# Shaping a nanobody against a Salmonella integrase

Acidic side chains are comfortable in water, while oily ones prefer to be covered, so a binder facing both must shield the second kind without leaving the first short of partners. This site on an integrase/recombinase from Salmonella enterica posed that problem, mixing aspartate and glutamate with leucine, isoleucine and tryptophan across helices, a loop and a strand.

Target sequence: MKANPAKGVSAPKAPRHLPKNIDVDDVNRLLDIDLNDPLAVRDRAMLEVMYGAGLRLSELVGLDIKHLDLDTGEVWVMGKGSKERRLPIGRNAVTWIEHWLDLRGLFASDEEALFLSKLGKRIFRA

Starting nanobody (VHH): QVQLVESGGGSVQAGGSLRLSCAASGNTSSIYTIGWFRQAPGKEREGVAALRLRHRIPYYADSVKGRFTVSLDNAKNTVYLQMNSLKPEDTALYYCAASLRNSFTLYLDPDFYAYWGQGTQVTVSA

Predicted complex (target, then binder):
Amino acid sequence: MKANPAKGVSAPKAPRHLPKNIDVDDVNRLLDIDLNDPLAVRDRAMLEVMYGAGLRLSELVGLDIKHLDLDTGEVWVMGKGSKERRLPIGRNAVTWIEHWLDLRGLFASDEEALFLSKLGKRIFRA
Amino acid sequence: QVQLVESGGGSVQAGGSLRLSCAASGNTSSIYTIGWFRQAPGKEREGVAALRLRHRIPYYADSVKGRFTVSLDNAKNTVYLQMNSLKPEDTALYYCAASLRNSFTLYLDPDFYAYWGQGTQVTVSA
């Protein structure tokens, strides 16, 4: 590993505060910087899904890839009594799930869980 | 419109290997998933494997897991089904199919797929 690139390479990250007049394209460019950090992309997708569908953390951790219908913008979760619920997640969540899926293969290829830890297993919830 | 052409079928002794190809042409950028199906005489068509192309996420029927592998050659718009450890029960007409739906929920369901190839015969002798 090279020495900490202090001066010319402050971590390329989103600014602490977005400028007042930043447009959608400028926001997307800032988010593109985050696309180089797979775990940051994962965490953003997790937050968007939790917010969009109103999931508890345990429900989020339990999502498998097969629970995704990105065509309709929904996830399905197992409710009480083994009944599946299909919940809308919104356009932002679909976008960030797609970004995460682009990078997820770096951690595992045969895991069924949607969200993975750094070790390639279902993200923890012990 | 999407056109699919299978190739690579043939006869092989039990325990042998074959690789099937599914060449896609036409509006291939609209394809989310390529699935492989098979139909033996007197039986219903059954799902074998599928590949989500963008993310390279595979799915396999239990009967072929560990023996069959799907892969994509993006430069050639071709999906491969590598079939190892073949059994007489694998004898069938094999089809590839394409889905334009952005969903993970129905990968082995033939109704999920809009475009179909004409099939290639695989025969496995004892």

All structures and outcomes here were computed, and none was measured. Residues are numbered sequentially along each chain, not by an antibody scheme.

In the starting nanobody's CDR2 loop, R52, R54 and H55 gathered around the target's acidic E98 and D102, while I57 rested on target I65. In CDR3, residues 102 to 105 followed the target's loop from L68 to D71 and reached its neighbors. Each variant was compared with the current lead, initially this design.

## 1. F to N at position 112

This CDR3 change was expected to enhance affinity. Neither phenylalanine nor asparagine made steady contact with the target, but nanobody R101 gained a salt bridge to target D69, and nanobody L106 settled against target W76. The benefit may have come indirectly, through the way the loop sat. N112 was carried forward.

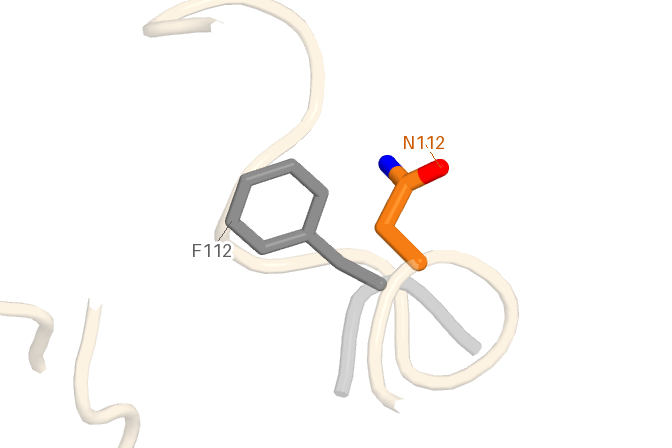
F to N at position 112, with the old side chain gray and the new one orange; target residues, blue in close-ups, are too distant to appear. These views use one predicted model apiece and draw its polar contacts as dashes; the text follows the consensus of the predictions, so the two can differ.

## 2. S to G at position 103

Glycine at this CDR3 position was expected to reduce affinity sharply. Serine had rested against the target's D69, whereas the variant had no reliably predicted binding arrangement. Removing the side chain may have cost both that contact and some backbone rigidity. The lead kept serine.

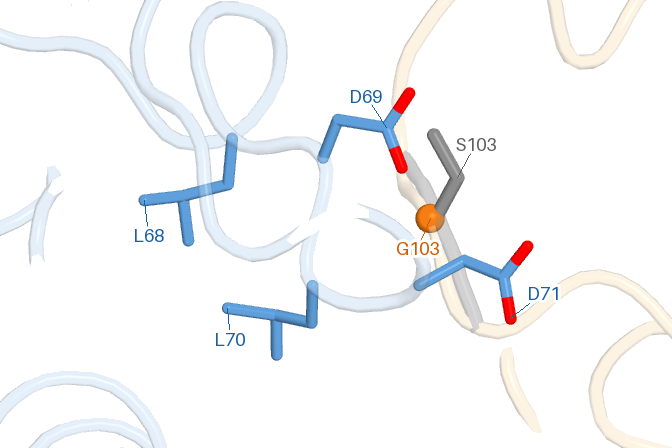
S to G at position 103, beside target L68, D69, L70 and D71.

## 3. T to I at position 105

Expected affinity was about the same with isoleucine here in CDR3. Like threonine, it lay against the target's H67, D69 and W76 and kept a backbone hydrogen bond to L68, which it now also packed against. Nanobody F104 gained contact with target K66, but nanobody L106 lost target W76. The gains and loss perhaps balanced, and threonine stayed.

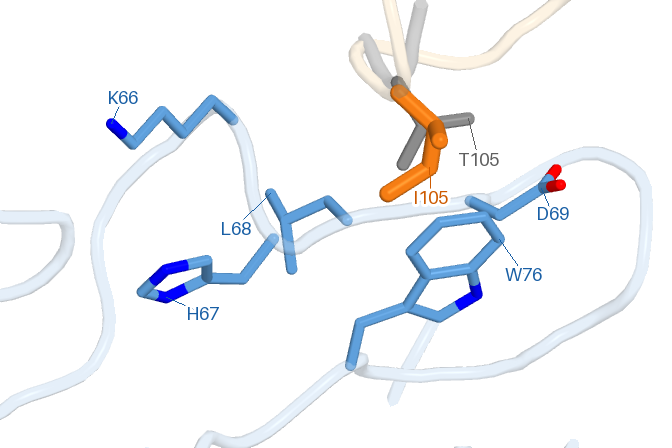
T to I at position 105, with target H67, L68, D69 and W76.

## 4. I to L at position 57

This CDR2 swap was expected to leave affinity essentially unchanged. Both isomers leaned on the target's I65, suggesting that the contact tolerated either branching pattern. The current lead stood.

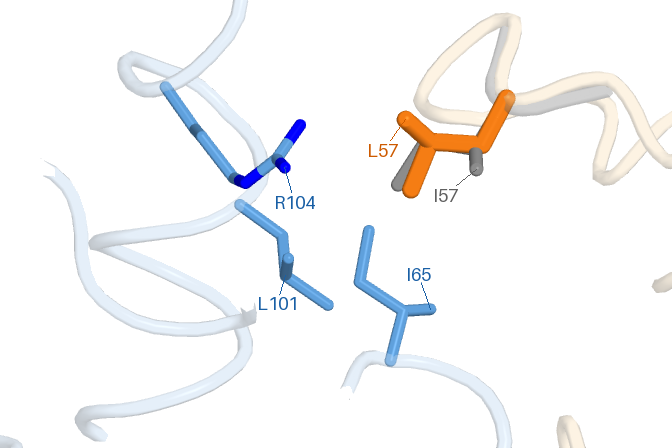
I to L at position 57, near target I65, L101 and R104.

## 5. S to T at position 103

Threonine made no appreciable difference to expected affinity. It preserved serine's packing against target D69 and added hydrogen bonds to that residue and to the backbone of target L68. Such bonds replace ones made with water, which may explain the lack of gain. The change was not kept.

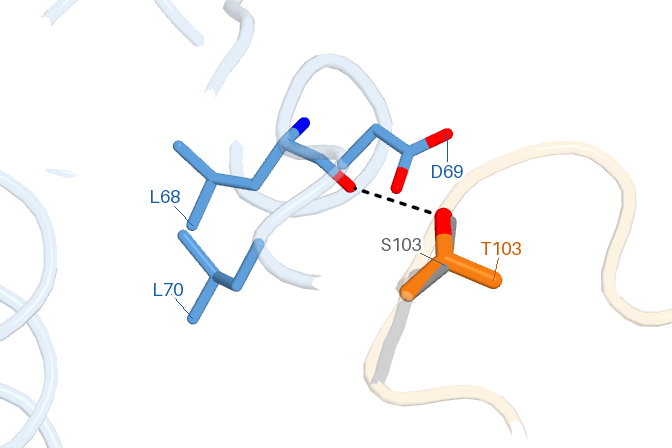
S to T at position 103, alongside target L68, D69 and L70.

## 6. T to Y at position 105

Tyrosine was expected to reduce affinity. It retained the backbone bond to target L68 and contact with W76, but gave up threonine's packing on target H67 and D69. Nanobody L106 also lost target W76, while nanobody K65 gained a salt bridge to target E112 and nanobody F104 reached target K66. The ring was probably too bulky to lie as threonine or isoleucine had, and it was dropped.

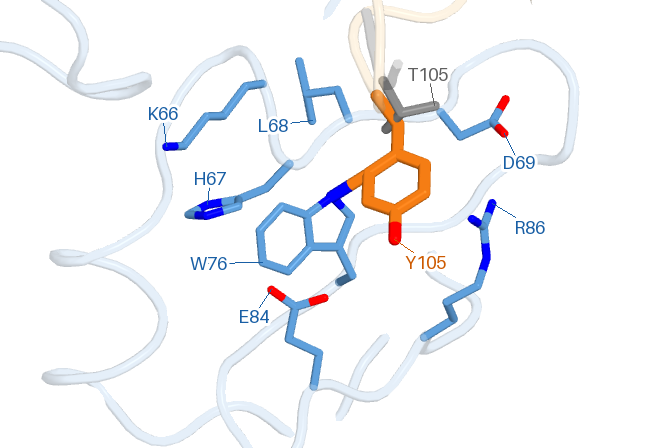
T to Y at position 105, among target residues including H67, L68, D69 and W76.

## 7. F to I at position 104

A large reduction in affinity was expected from this CDR3 change. Phenylalanine had nestled among the target's I65, L68 and L101 while bonding backbone to backbone with L68. With isoleucine, no convincing complex emerged, suggesting that hydrophobicity alone could not replace the ring's reach and shape. The lead was unchanged.

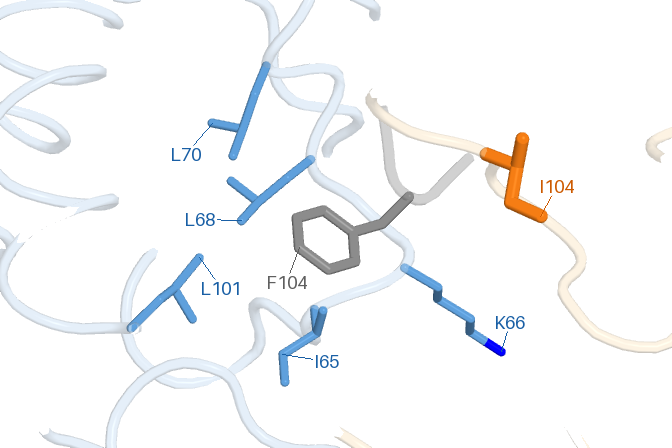
F to I at position 104, with target I65, L68, L70 and L101.

## 8. F to N at position 104

Asparagine, too, was expected to reduce affinity greatly. With a small polar amide replacing the ring that had covered the target's hydrophobic patch, the nanobody could not be placed reliably. Both replacements pointed to a need for a large nonpolar surface, and F104 remained.

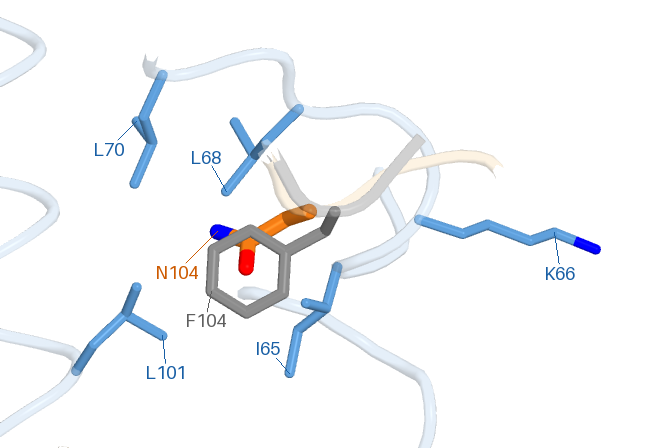
F to N at position 104, facing target I65, L68, L70 and L101.

## 9. Y to R at position 107

Arginine at this CDR3 position was expected to enhance affinity. Tyrosine had made no lasting contact, and arginine only grazed the target's I65 and K66, while nanobody T105 lost its packing on target H67. These contacts did not explain the gain. R107 joined N112 in the current lead.

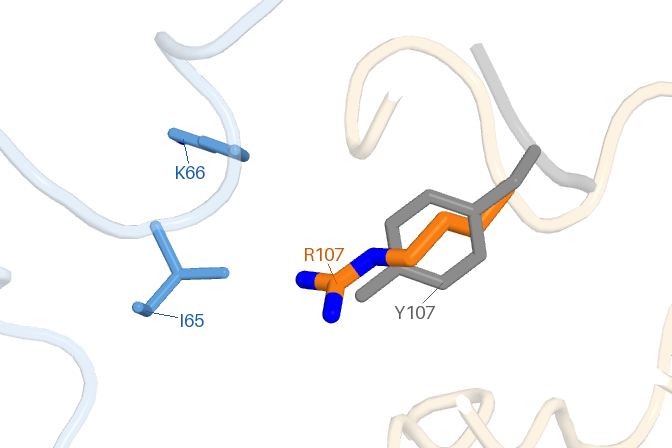
Y to R at position 107, near target I65 and K66.

## 10. N to R at position 102

Affinity was expected to hold roughly level after this CDR3 change. Asparagine had packed against target L70 and D71, paired with their backbones and hydrogen-bonded to target E98. Arginine kept the L70 packing and a backbone hydrogen bond to D71, and formed a salt bridge with E98.

Elsewhere, nanobody R52 and R101 lost their salt bridges. In return, nanobody S103 bonded to target D69 and the L70 backbone, and nanobody P58 met target S109. It looked like an even trade, and asparagine stayed.

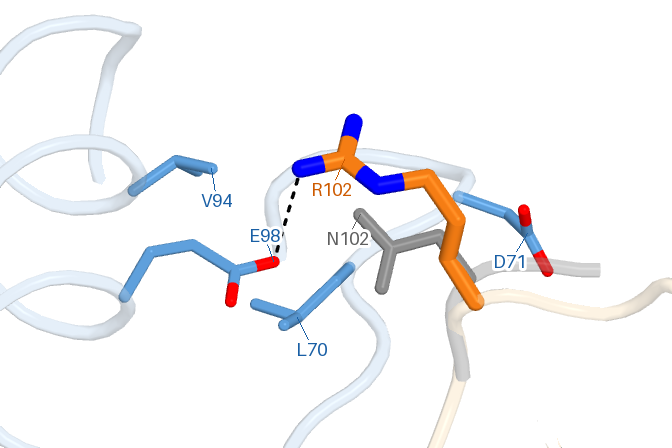
N to R at position 102, with target L70, D71, V94 and E98.

## 11. N to K at position 102

Lysine was expected to reduce affinity. It packed against target L70 and D71 and, like arginine, traded asparagine's full backbone pairing for a salt bridge to target E98. The bridges from nanobody R52 and R101 again vanished. This time the only gain elsewhere was a backbone hydrogen bond between nanobody S103 and target D71, possibly too little compensation. The variant was set aside.

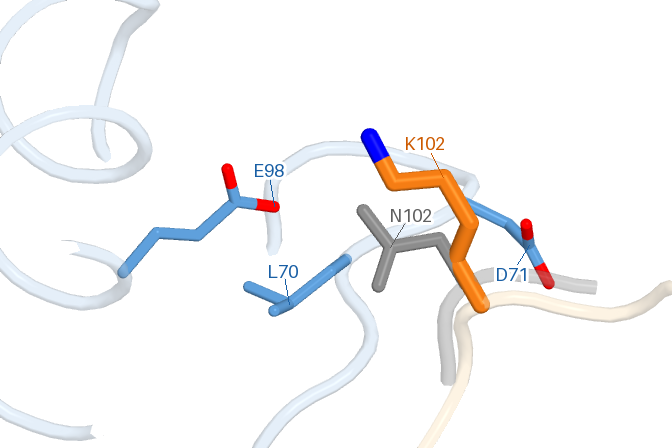
N to K at position 102, beside target L70, D71 and E98.

## 12. N to G at position 102

With glycine, expected affinity was reduced steeply. No dependable bound structure was predicted. Glycine can make backbone hydrogen bonds, but its flexibility may have unsettled the pairing with target L70 and D71, and it offered no side chain to target E98. The lead retained N102.

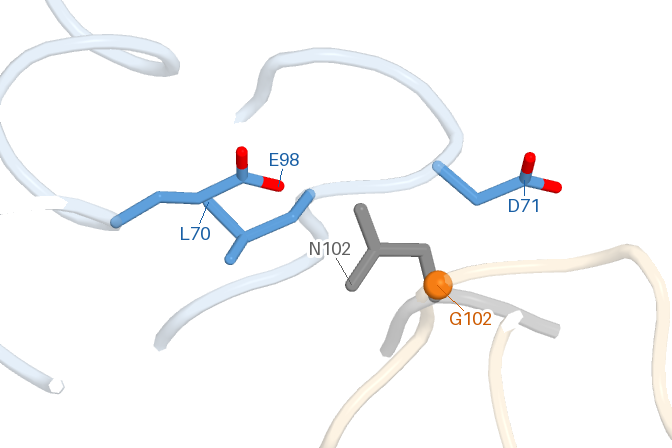
N to G at position 102, next to target L70, D71 and E98.

## 13. S to T at position 103

Repeated in the lead that now carried R107, this change again left expected affinity about the same. Threonine kept the contact with target D69 and added a hydrogen bond to the backbone of target L68. Either small hydroxyl side chain seemed adequate, and serine stayed.

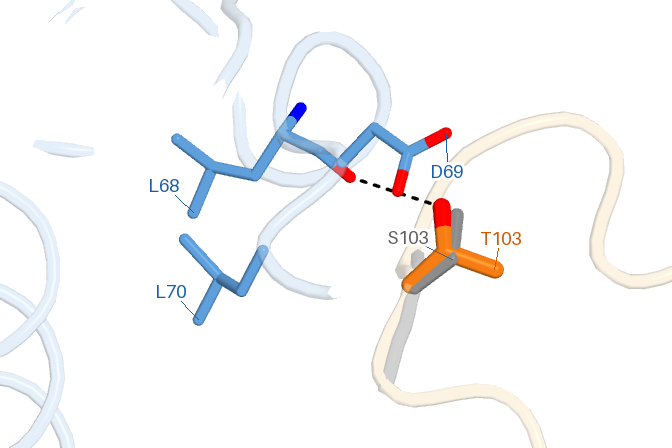
S to T at position 103, with target L68, D69 and L70.

## 14. H to K at position 55

This CDR2 change was expected to reduce affinity severely. Histidine had hydrogen-bonded to target E98 and lain against L101 and D102 on the same helix, but the lysine variant found no trustworthy fit. Positive charge apparently could not substitute for a compact ring that both packed and bonded. H55 was retained.

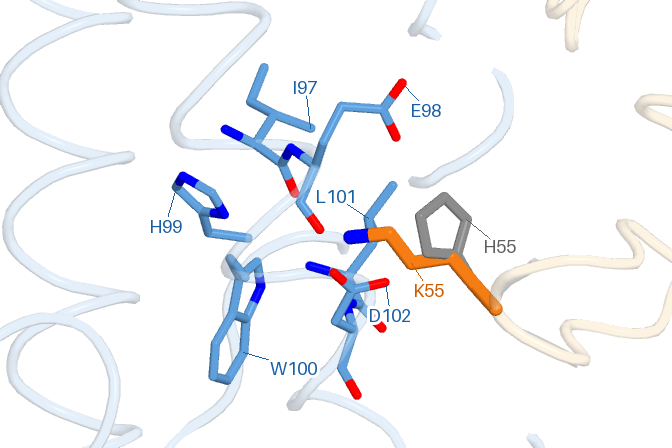
H to K at position 55, laid onto the earlier design's pose near target E98, L101 and D102.

## 15. I to Q at position 57

Reduced affinity was expected with glutamine. In the current lead, isoleucine only brushed target I65 and L101, and glutamine actually packed against I65. Since leucine had been tolerated earlier, the likelier problem was a polar amide beside an oily surface. Isoleucine stayed.

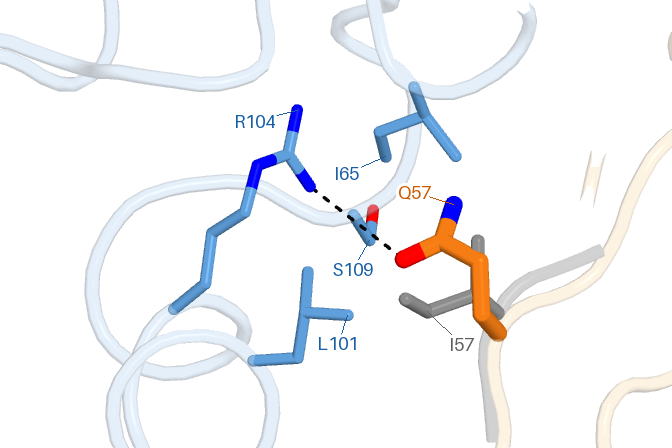
I to Q at position 57, near target I65, L101, R104 and S109.

## 16. R to H at position 52

Histidine at this CDR2 position was expected to enhance affinity greatly. Arginine had formed a salt bridge with target E98, whereas histidine made no persistent target contact. However, nanobody H55 now packed against E98, and nanobody R101 against target D71. With nanobody R54, H55 and N102 already serving E98, the shorter side chain may have eased crowding or charge repulsion among them. H52 was kept.

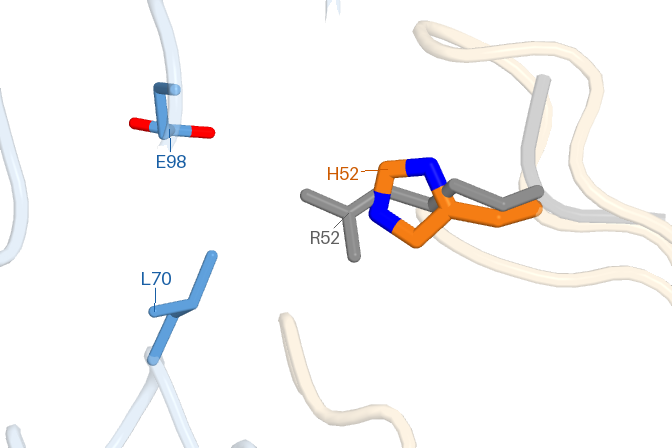
R to H at position 52, with target L70 and E98.

## The resulting design

The best design overall combined F to N at position 112, Y to R at position 107 and R to H at position 52. Together they were expected to enhance affinity greatly over the start, and the interface was predicted with confidence.

Final sequence: QVQLVESGGGSVQAGGSLRLSCAASGNTSSIYTIGWFRQAPGKEREGVAALHLRHRIPYYADSVKGRFTVSLDNAKNTVYLQMNSLKPEDTALYYCAASLRNSFTLRLDPDNYAYWGQGTQVTVSA

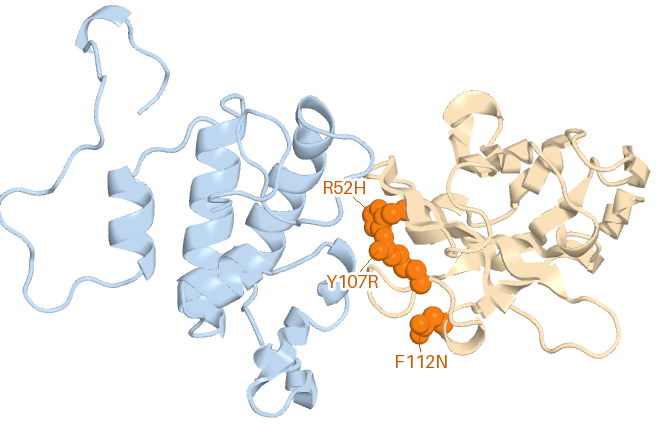
The whole final complex, with the target pale blue, the nanobody pale orange and side chains that differ from the start as orange spheres.

## What this target wants from a binder

The predictions favored a CDR3 that paired its backbone with the target's L68, L70 and D71 and set a phenylalanine at position 104 against target I65, L68 and L101. Around that ring, they favored asparagine or arginine at 102, serine or threonine at 103, and a compact branched residue, threonine or isoleucine, at 105. Nanobody R101 added salt bridges to target D69 and D71, and nanobody L106 covered target W76, though neither position was varied.

In CDR2, the favored arrangement put R54, also never varied, and a histidine at 55 against target E98 and D102, with isoleucine or leucine at 57 beside target I65. The changes to avoid were glycine at 102 or 103, lysine at 55 or 102, smaller side chains at 104, tyrosine at 105 and glutamine at 57.

Extra hydrogen bonds or salt bridges did not reliably raise predicted affinity, and every retained change introduced a residue with little or no target contact. The predictions therefore favored preserving the central contacts and adjusting the residues around them.